The starting design is an antibody Fv modelled against a mostly helical patch of a recombinase family protein from Eubacteriales. All structures and binding outcomes here are predicted rather than measured.

Target sequence: MEGQKREWIYCAIDAPEDSGNTLKDQRQQLMDYAEQMGFEIAGSASDTGRQPFWERSGFCEFIESAKNGRTDILLLASLHCIGHTAMQLAQFQAMAGSLGIEVYSPMTGAMQFCQ

Starting design: VH: EVQLVESGGGLVQPGGSLRLSCAASGFTFSDYYMHWVRQAPGKGLEWVGAINVDDGKTNYADSVKGRFTISADTSKNTAYLQMNSLRAEDTAVYYCARPKGRGIGKGFGYWGQGTLVTVSS VL: DIQMTQSPSSLSASVGDRVTITCRASQVIIFLLAWYQQKPGKAPKLLIYAADILESGVPSRFSGSGSGTDFTLTISSLQPEDFATYYCQQTLIFPLTFGQGTKVEIK

Structure prediction before any mutation:
């Protein structure tokens, strides 16, 4: 039997406030995708603002789940939720690879990081 | 029970070659990276390199690139460290190690006992 | 490559003391840092991974903290079996690198 995949839903926008309900829309899209894929939901969190991803309180909740072995998948709408620079994305890819965490979006499925 | 057992250490002349083995048991060998870490007498730990047993990709410390080759034989559950063009500074106890998880980020939860390589005229 | 620098290189302490060892990375490693204990003639033993997760079977007097580049291993009340050398290691990206070690000796 293939192991049950547990996923963490992560939503983020760069703006300090979510005046356009973008976080709500992201969360709904990701919940629908998780149901469609049969993922077990391990948790969810969201962030606003432009802090590096490792300093964001919502992202740190995911980190705690991943550290404790309770998360196999990070589900997000796009890599813009993580960052916009090549350096930030490389740091994120290194972290995900180091922890053995798969990264998915509804538009792409499992994300491939260039190397 | 996860077990890692190194073998193949010994005395070798500078410029010589030696192959170390790490026999693994108690887990699905192809699920994990296998690492080599060395420690010169009285010195600290130095990571040597690793192989992703699943796809055969390897990574090496700069100090050994071009001279050392890591390989794995899944039929024997064994990783190998082929050391060529040996130098005196390669003298060390060589450990094999396995991470706790399938990635590298959870540290080396399992270590062999080590095998001593002495490079001396 | 990411260089790991431990401080101090050695220290002397008495049983019951609180001991603190620091480790600094030359680049951001987020939280991907492990701590090891090594006694003479033995392989290293994993104590802590991901900066603050205690390995199974490790006494609760050991703890880790930090993120980014600055990390700390703390022994809240030193016991006789804790006299050893301690190493940090970044586990973010190849090549993996260790700190130079901190020897903890009995006073």
């Amino acid at each position: 039997m293939e192991g049950q995949k547990r996923e963490w839903i992560y939503c983020a926008i760069d703006a300090p406030e979510d005046s356009g309900n973008t976080l709500k829309d992201q969360r709904q899209q990701l919940m629908d995708y998780a149901e469609q894929m049969g993922f077990e939901i391990a948790g969810s969190a969201s962030d606003t603002g432009r802090q590096p991803f490792w300093e964001r309180s919502g992202f740190c909740e995911f980190i705690e789940s991943a550290k404790n072995g309770r998360t196999d998948i990070l589900l997000l709408a796009s890599l813009h939720c993580i960052g916009h620079t090549a350096m930030q994305l490389a740091q994120f890819q290194a972290m995900a690879g180091s922890l053995g965490i798969e990264v998915y979006s509804p538009m792409t499925g499992a994300m491939q990081f260039c190397q | 029970e996860v077990q890692l057992v190194e073998s193949g250490g010994g005395l070798v002349q500078p410029g010589g070659s030696l192959r170390l083995s790490c026999a693994a048991s108690g887990f699905t060998f192809s699920d994990y990276y296998m690492h080599w870490v060395r420690q010169a007498p009285g010195k600290g730990l130095e990571w040597v390199g690793a192989i992703n047993v699943d796809d055969g990709k390897t990574n090496y410390a700069d100090s050994v690139k071009g001279r050392f080759t890591i390989s794995a034989d899944t039929s024997k559950n064994t990783a190998y460290l082929q050391m060529n063009s040996l130098r005196a500074e390669d003298t060390a106890v060589y450990y094999c190690a396995r991470p706790k998880g399938r990635g590298i980020g959870k540290g080396f939860g399992y270590w062999g006992q080590g095998t001593l390589v002495t490079v001396s005229s | 490559d990411i260089q790991m620098t431990q401080s101090p290189s050695s220290l002397s302490a008495s049983v019951g003391d609180r001991v603190t060892i620091t480790c600094r990375a030359s680049q951001v490693i987020i939280f991907l840092l492990a701590w090891y204990q090594q006694k003479p003639g033995k392989a290293p033993k994993l104590l802590i991974y991901a900066a603050d997760i205690l390995e199974s079977g490790v006494p609760s007097r050991f703890s880790g903290s930090g993120s980014g580049t600055d990390f700390t291993l703390t022994i809240s009340s030193l016991q006789p079996e804790d006299f050893a050398t301690y190493y940090c290691q970044q586990t973010l990206i190849f090549p993996l690198t260790f700190g130079q070690g901190t020897k903890v000796e009995i006073k």

Numbering is sequential along each chain. Binder residues are marked VH or VL, and unmarked residues belong to the target.

The light chain covers a hydrophobic surface: VL Val28, Ile30, Phe31 and Leu32 of CDR-L1 lie across the target's Phe53, Trp54, Ile63, Met95 and Leu99, while VL Leu92 of CDR-L3 rests on Ala94 and Met95. In CDR-L2, VL Ala50 and VL Ile53 flank Lys67, and VL Asp52 forms a salt bridge with it, although close to the like-charged Glu64. In CDR-H3, the backbones of VH Ile104 and VH Gly105 hydrogen-bond to Ser98. This design is the first baseline, and each mutant is compared with the baseline from which it is made.

## Mutant 1

VL Ile53→Trp is predicted to be neutral and is not kept. The indole preserves the CDR-L2 contact with Lys67 and extends to Asn68, but covering this polar neighbour brings no evident advantage.

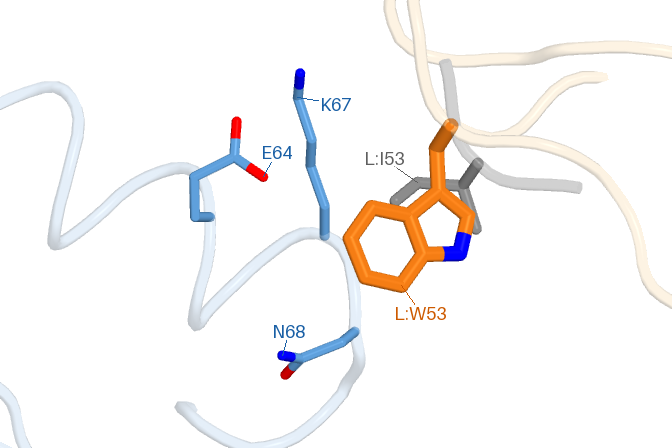
VL Ile53→Trp beside Glu64, Lys67 and Asn68, with the old side chain in gray, the new one in orange and target residues in blue. Here and below, any dashes link polar atoms that lie close in one sampled model; the text goes by what most predictions agree on, which may be fewer bonds.

## Mutant 2

With VH Gly103→Arg and VH Lys106→Trp, the design is predicted to bind more tightly and becomes the baseline. Both original CDR-H3 residues only graze the target. The arginine now lies against Leu99 and Gly100, and the tryptophan against Lys67 and Leu99. Burying Leu99 and removing a positive charge near Lys67 could both help, but the contributions of the two substitutions are not separated here.

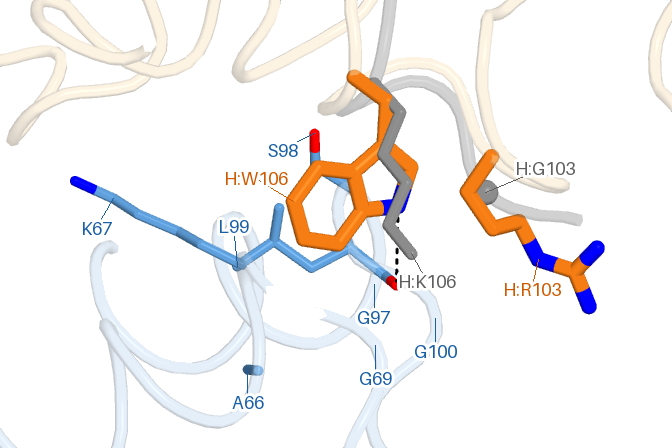
VH Gly103→Arg and VH Lys106→Trp with the target's Lys67, Ser98, Leu99 and Gly100.

## Mutant 3

VL Phe31→Leu ranks level with the baseline, which stands. Leucine retains Ile63 and Lys67 but no longer reaches Met95 or Leu99. Other binder residues also cover those side chains, which may explain why a smaller hydrophobic residue suffices in this part of CDR-L1.

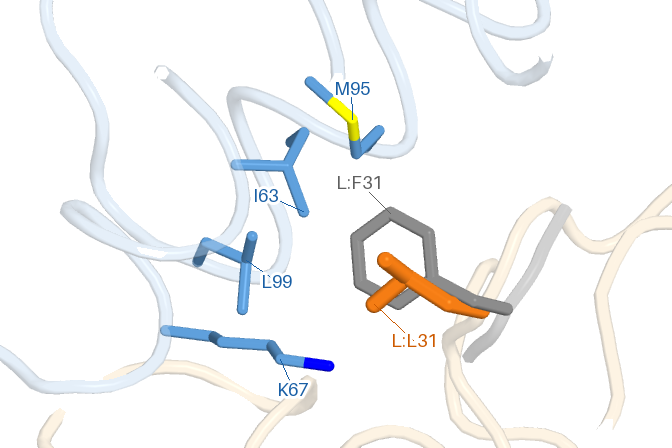
VL Phe31→Leu among the target's Ile63, Lys67, Met95 and Leu99.

## Mutant 4

VH Gly105→Tyr is far less likely to bind, by the model, and is discarded. The glycine hydrogen-bonds to Ser98 through its backbone, whereas the mutant cannot be placed reliably on the target. A plausible inference is that CDR-H3 approaches too closely here to accommodate a ring, or needs glycine's conformational freedom.

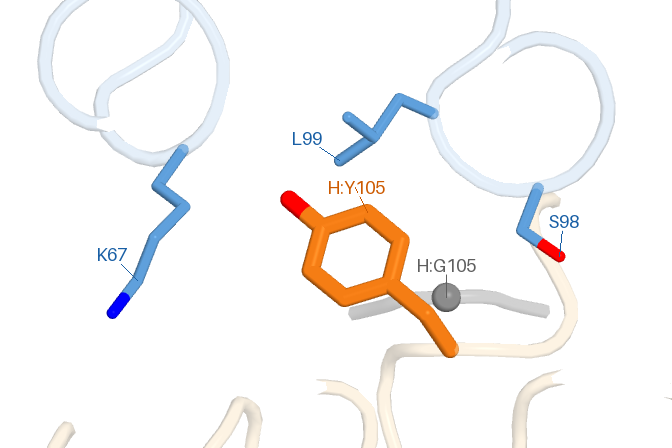
VH Gly105→Tyr near the target's Lys67, Ser98 and Leu99.

## Mutant 5

VL Leu92→Phe leaves predicted binding essentially unchanged, so leucine stays. The ring keeps the packing on Ala94 and Met95 and reaches Gln91, while the backbone gains a hydrogen bond to Ser98. The site apparently accepts a larger hydrophobic group without rewarding it.

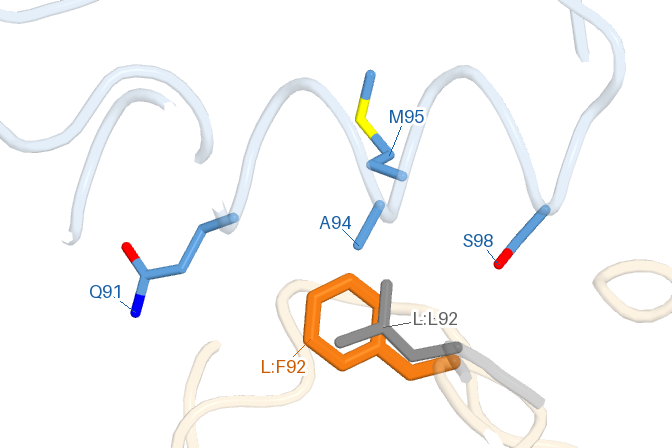
VL Leu92→Phe with the target's Gln91, Ala94, Met95 and Ser98.

## Mutant 6

The predicted effect of VL Ile30→Val is negligible, and the baseline is retained. Valine gives up a contact with Gln91 but still meets Phe53, Trp54 and Met95, suggesting that this hydrophobic cluster is the more relevant partner.

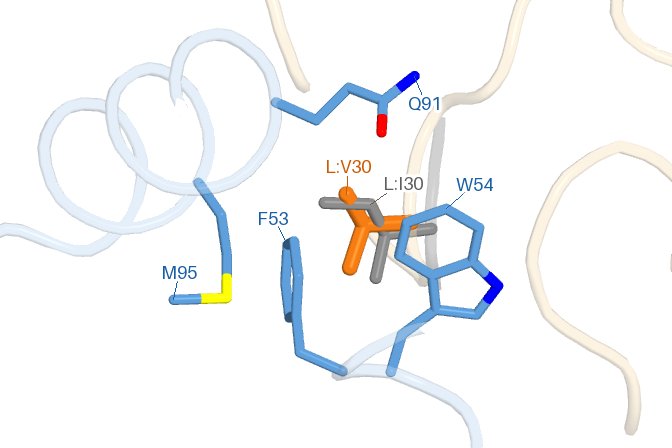
VL Ile30→Val beside the target's Phe53, Trp54, Gln91 and Met95.

## Mutant 7

Combining VH Arg103→Gly with VL Glu55→Gln is predicted to be deleterious, and neither is kept. Glycine loses the packing on Leu99 and Gly100 and merely brushes Ser98, while VL Leu32 loses contact with Met95. VL position 55 has no persistent target contact in either form. The reversion is thus the likelier cause, though an indirect effect of the charge change in CDR-L2 is not excluded.

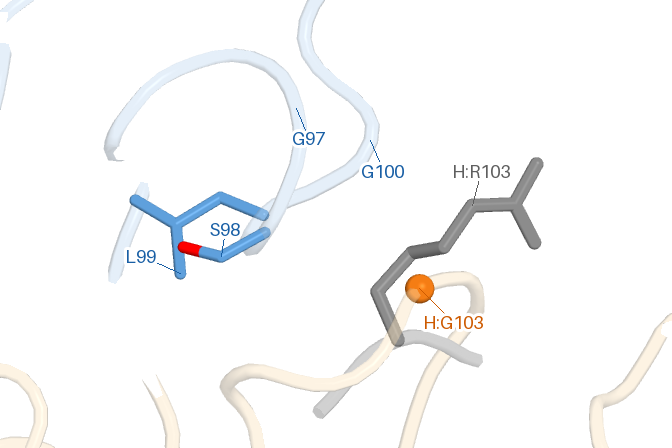
VH Arg103→Gly alongside the target segment from Gly97 to Gly100.

## Mutant 8

VH Arg103→Ala ranks about the same as the baseline, so arginine remains. Alanine loses Gly100 but still touches Leu99. The positive charge therefore appears dispensable, and a methyl group against Leu99 may supply most of what this position needs.

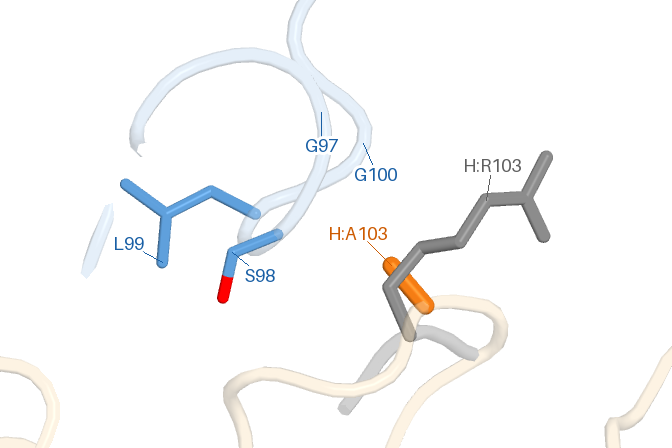
VH Arg103→Ala with the target's Gly97, Ser98, Leu99 and Gly100.

## Mutant 9

VL Ala50→Ile is predicted to be beneficial and enters the baseline. Alanine contacts Lys67 and makes a backbone hydrogen bond to it; isoleucine lacks that bond but spans Lys67 and Leu99. VL Phe31 loses its contacts with the same residues. The branched side chain probably fills the space between the lysine's aliphatic stem and Leu99 well enough to outweigh these losses.

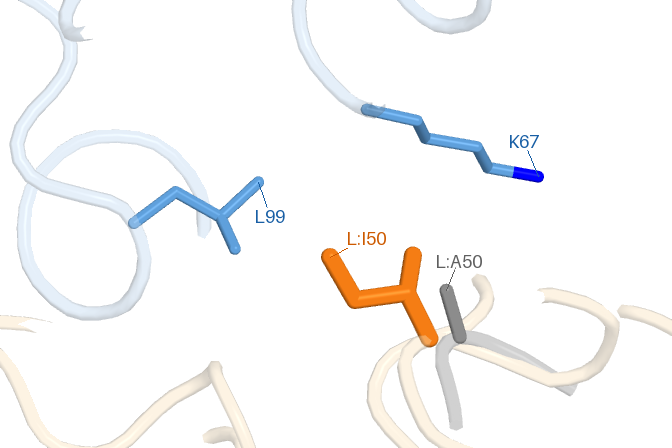
VL Ala50→Ile next to the target's Lys67 and Leu99.

## Mutant 10

The mutant carrying VL Ile50→Trp and VL Leu92→Gln ranks far lower and is dropped. In the baseline, the isoleucine covers Lys67 and Leu99, and the leucine covers Ala94 and Met95. No dependable complex emerges for the mutant. Tryptophan may crowd its site and glutamine may suit a nonpolar surface poorly, but neither can be singled out.

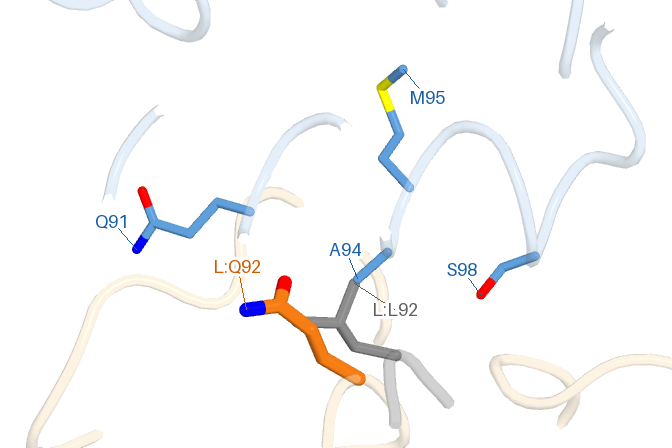
VL Leu92→Gln near the target's Gln91, Ala94, Met95 and Ser98.

## Mutant 11

With VL Leu92→Thr, the design is predicted to bind more weakly, and leucine is retained. Threonine makes a backbone hydrogen bond to Ser98 but leaves Ala94 and Met95. Phenylalanine makes that bond while keeping the packing and is neutral, so lost hydrophobic contact is the probable cost.

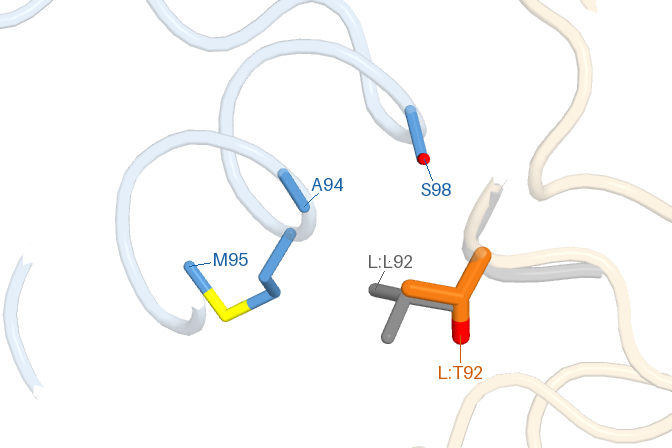
VL Leu92→Thr beside the target's Ala94, Met95 and Ser98.

## Mutant 12

For VH Tyr33→Asn together with VH Trp106→Leu, the predicted effect is negative, and the baseline holds. The CDR-H1 tyrosine only skims Gln115, whereas the tryptophan lies on Leu99 and hydrogen-bonds to its backbone, which a leucine side chain cannot do. Neither replacement keeps a stable target contact.

VH Arg103 and VH Ile104 also disengage from Ser98. New hydrogen bonds from VH Gly105 and VL Thr91 to Ser98, and from VH Lys57 to Gln115, do not compensate. Loss of the indole is a plausible cause, although it is not tested alone.

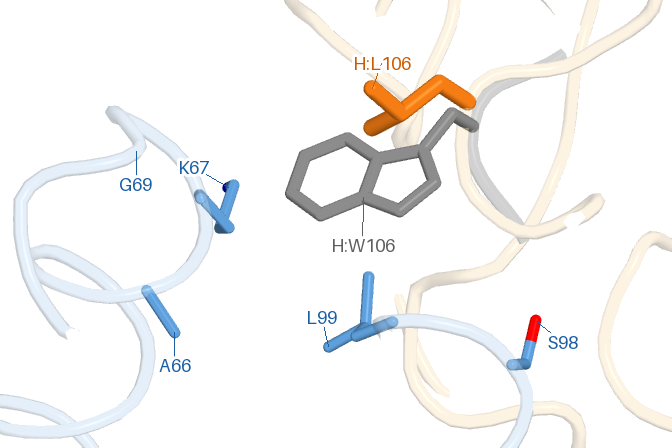
VH Trp106→Leu with the target's Ala66, Lys67, Ser98 and Leu99.

## Mutant 13

VL Leu92→Arg is predicted to be strongly deleterious and is rejected. The model finds no convincing bound arrangement, so the new contacts are unknown. Placing a long, charged side chain where leucine meets Ala94 and Met95 would be expected to carry a desolvation penalty.

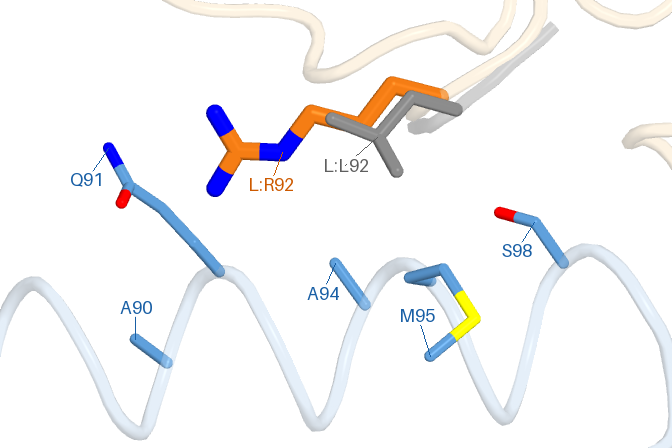
VL Leu92→Arg near the target's Gln91, Ala94, Met95 and Ser98.

## Mutant 14

VL Ile93→Leu makes no appreciable difference to the ranking and is not adopted. In the current baseline the isoleucine has only a glancing contact with Gln115, while leucine settles against Ala94. This CDR-L3 position seems peripheral enough that either isomer serves.

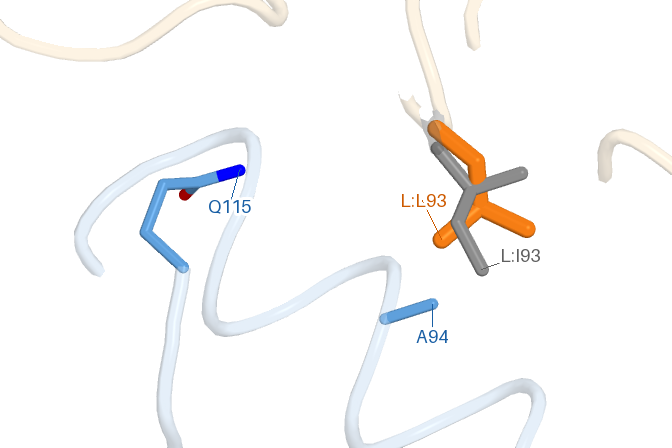
VL Ile93→Leu with the target's Ala94 and Gln115.

## Mutant 15

VL Leu92→Ala plus VL Ile93→Asn makes the design much less likely to bind, by the model, and both are discarded. Alanine exchanges the packing on Ala94 and Met95 for a backbone hydrogen bond to Ser98, and asparagine scarcely reaches Ala94. VH Ile104 loses its backbone bond to Ser98, while VL Phe31 gains Lys67 and Leu99 and VL Leu32 gains Ser98. The result fits a need for hydrophobic bulk in CDR-L3, though each substitution's share is unresolved.

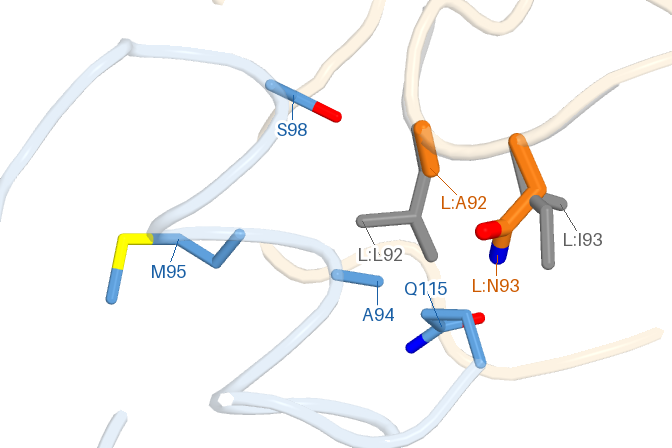
VL Leu92→Ala and VL Ile93→Asn beside the target's Ala94, Met95, Ser98 and Gln115.

## Mutant 16

VL Ile53→Met ranks higher and is carried into the baseline. Both residues lie against Lys67, so the contacts do not explain the gain. Flexible, unbranched methionine may follow the lysine's stem more closely than isoleucine or tryptophan does.

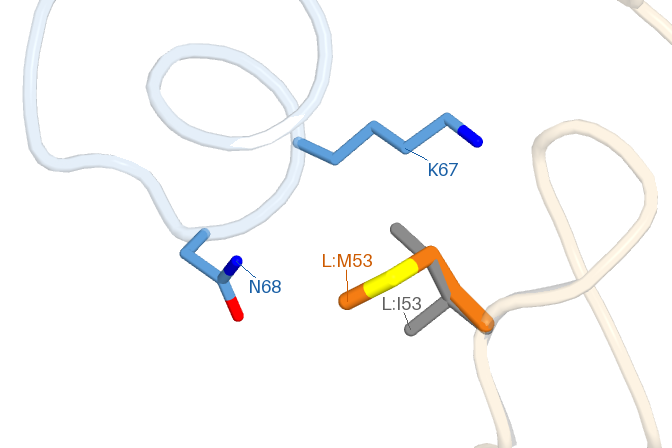
VL Ile53→Met next to the target's Lys67 and Asn68.

## Mutant 17

The pair VH Ile104→Arg and VL Leu92→Phe is predicted to be neutral and is not kept. Arginine preserves the backbone bond and packing at Ser98 and adds a hydrogen bond to the Ala94 backbone. Phenylalanine again adds Gln91 to Ala94 and Met95. Ser98 gains hydrogen bonds with VH Gly105 and VL Thr91 and contact with VL Leu32, but loses VH Arg103. As phenylalanine alone is neutral in an earlier baseline, VH position 104 may act mainly through its backbone.

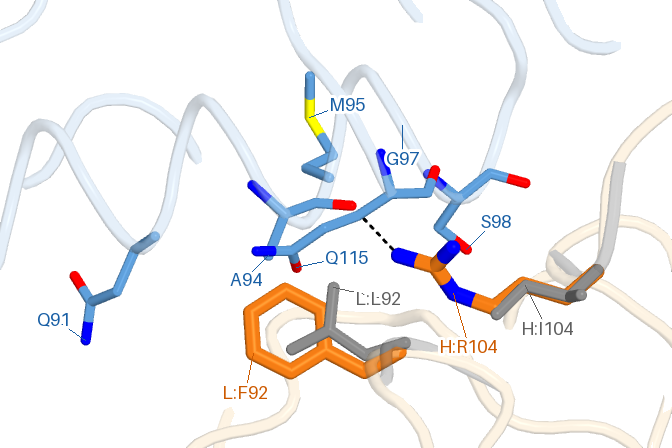
VL Leu92→Phe and VH Ile104→Arg with the target's Gln91, Ala94, Met95 and Ser98.

## The final design and what the target favors

The best design is mutant 16, which carries VH Gly103→Arg, VH Lys106→Trp, VL Ala50→Ile and VL Ile53→Met. It ranks far higher than the starting design, and its interface is predicted with confidence.

Final design: VH: EVQLVESGGGLVQPGGSLRLSCAASGFTFSDYYMHWVRQAPGKGLEWVGAINVDDGKTNYADSVKGRFTISADTSKNTAYLQMNSLRAEDTAVYYCARPKGRRIGWGFGYWGQGTLVTVSS VL: DIQMTQSPSSLSASVGDRVTITCRASQVIIFLLAWYQQKPGKAPKLLIYIADMLESGVPSRFSGSGSGTDFTLTISSLQPEDFATYYCQQTLIFPLTFGQGTKVEIK

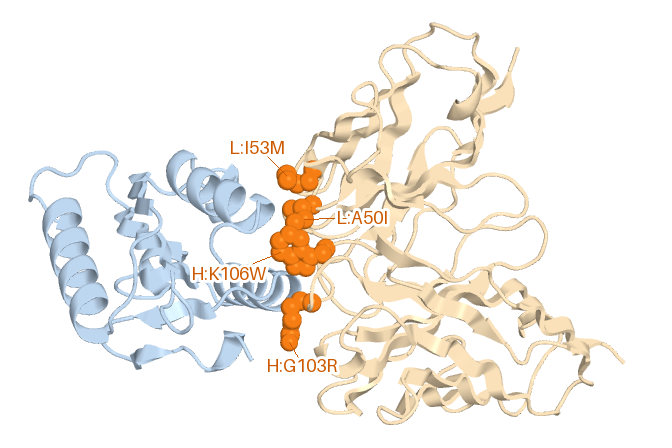
The final complex, with the target in pale blue, the binder in pale orange and side chains that differ from the start as orange spheres.

The predictions favor hydrophobic coverage of Leu99 and the stem of Lys67. Isoleucine at VL 50 and methionine at VL 53 each improve the ranking, beside the salt bridge from VL Asp52, which is not varied. Tryptophan at VH 106 covers the same site, though its support comes from paired substitutions. At VH 103, either arginine or alanine provides contact with Leu99.

Over Ala94 and Met95, the model prefers a large nonpolar residue at VL 92, with leucine and phenylalanine about equal. CDR-L1 covers the patch around Phe53 and Trp54 and tolerates somewhat smaller hydrophobic residues at VL 30 or VL 31. Ser98 is held by the CDR-H3 backbone, where VH 104 accepts isoleucine or arginine and VH 105 is best left as glycine.

The predictions argue against a bulky residue at VH 105 and against small, polar or charged residues at VL 92. Less directly, they discourage tryptophan at VL 50, glycine at VH 103 and leucine at VH 106. Extra contacts with Asn68 or Gln91 bring no predicted gain, and added hydrogen bonds to Ser98 do not make up for lost hydrophobic packing.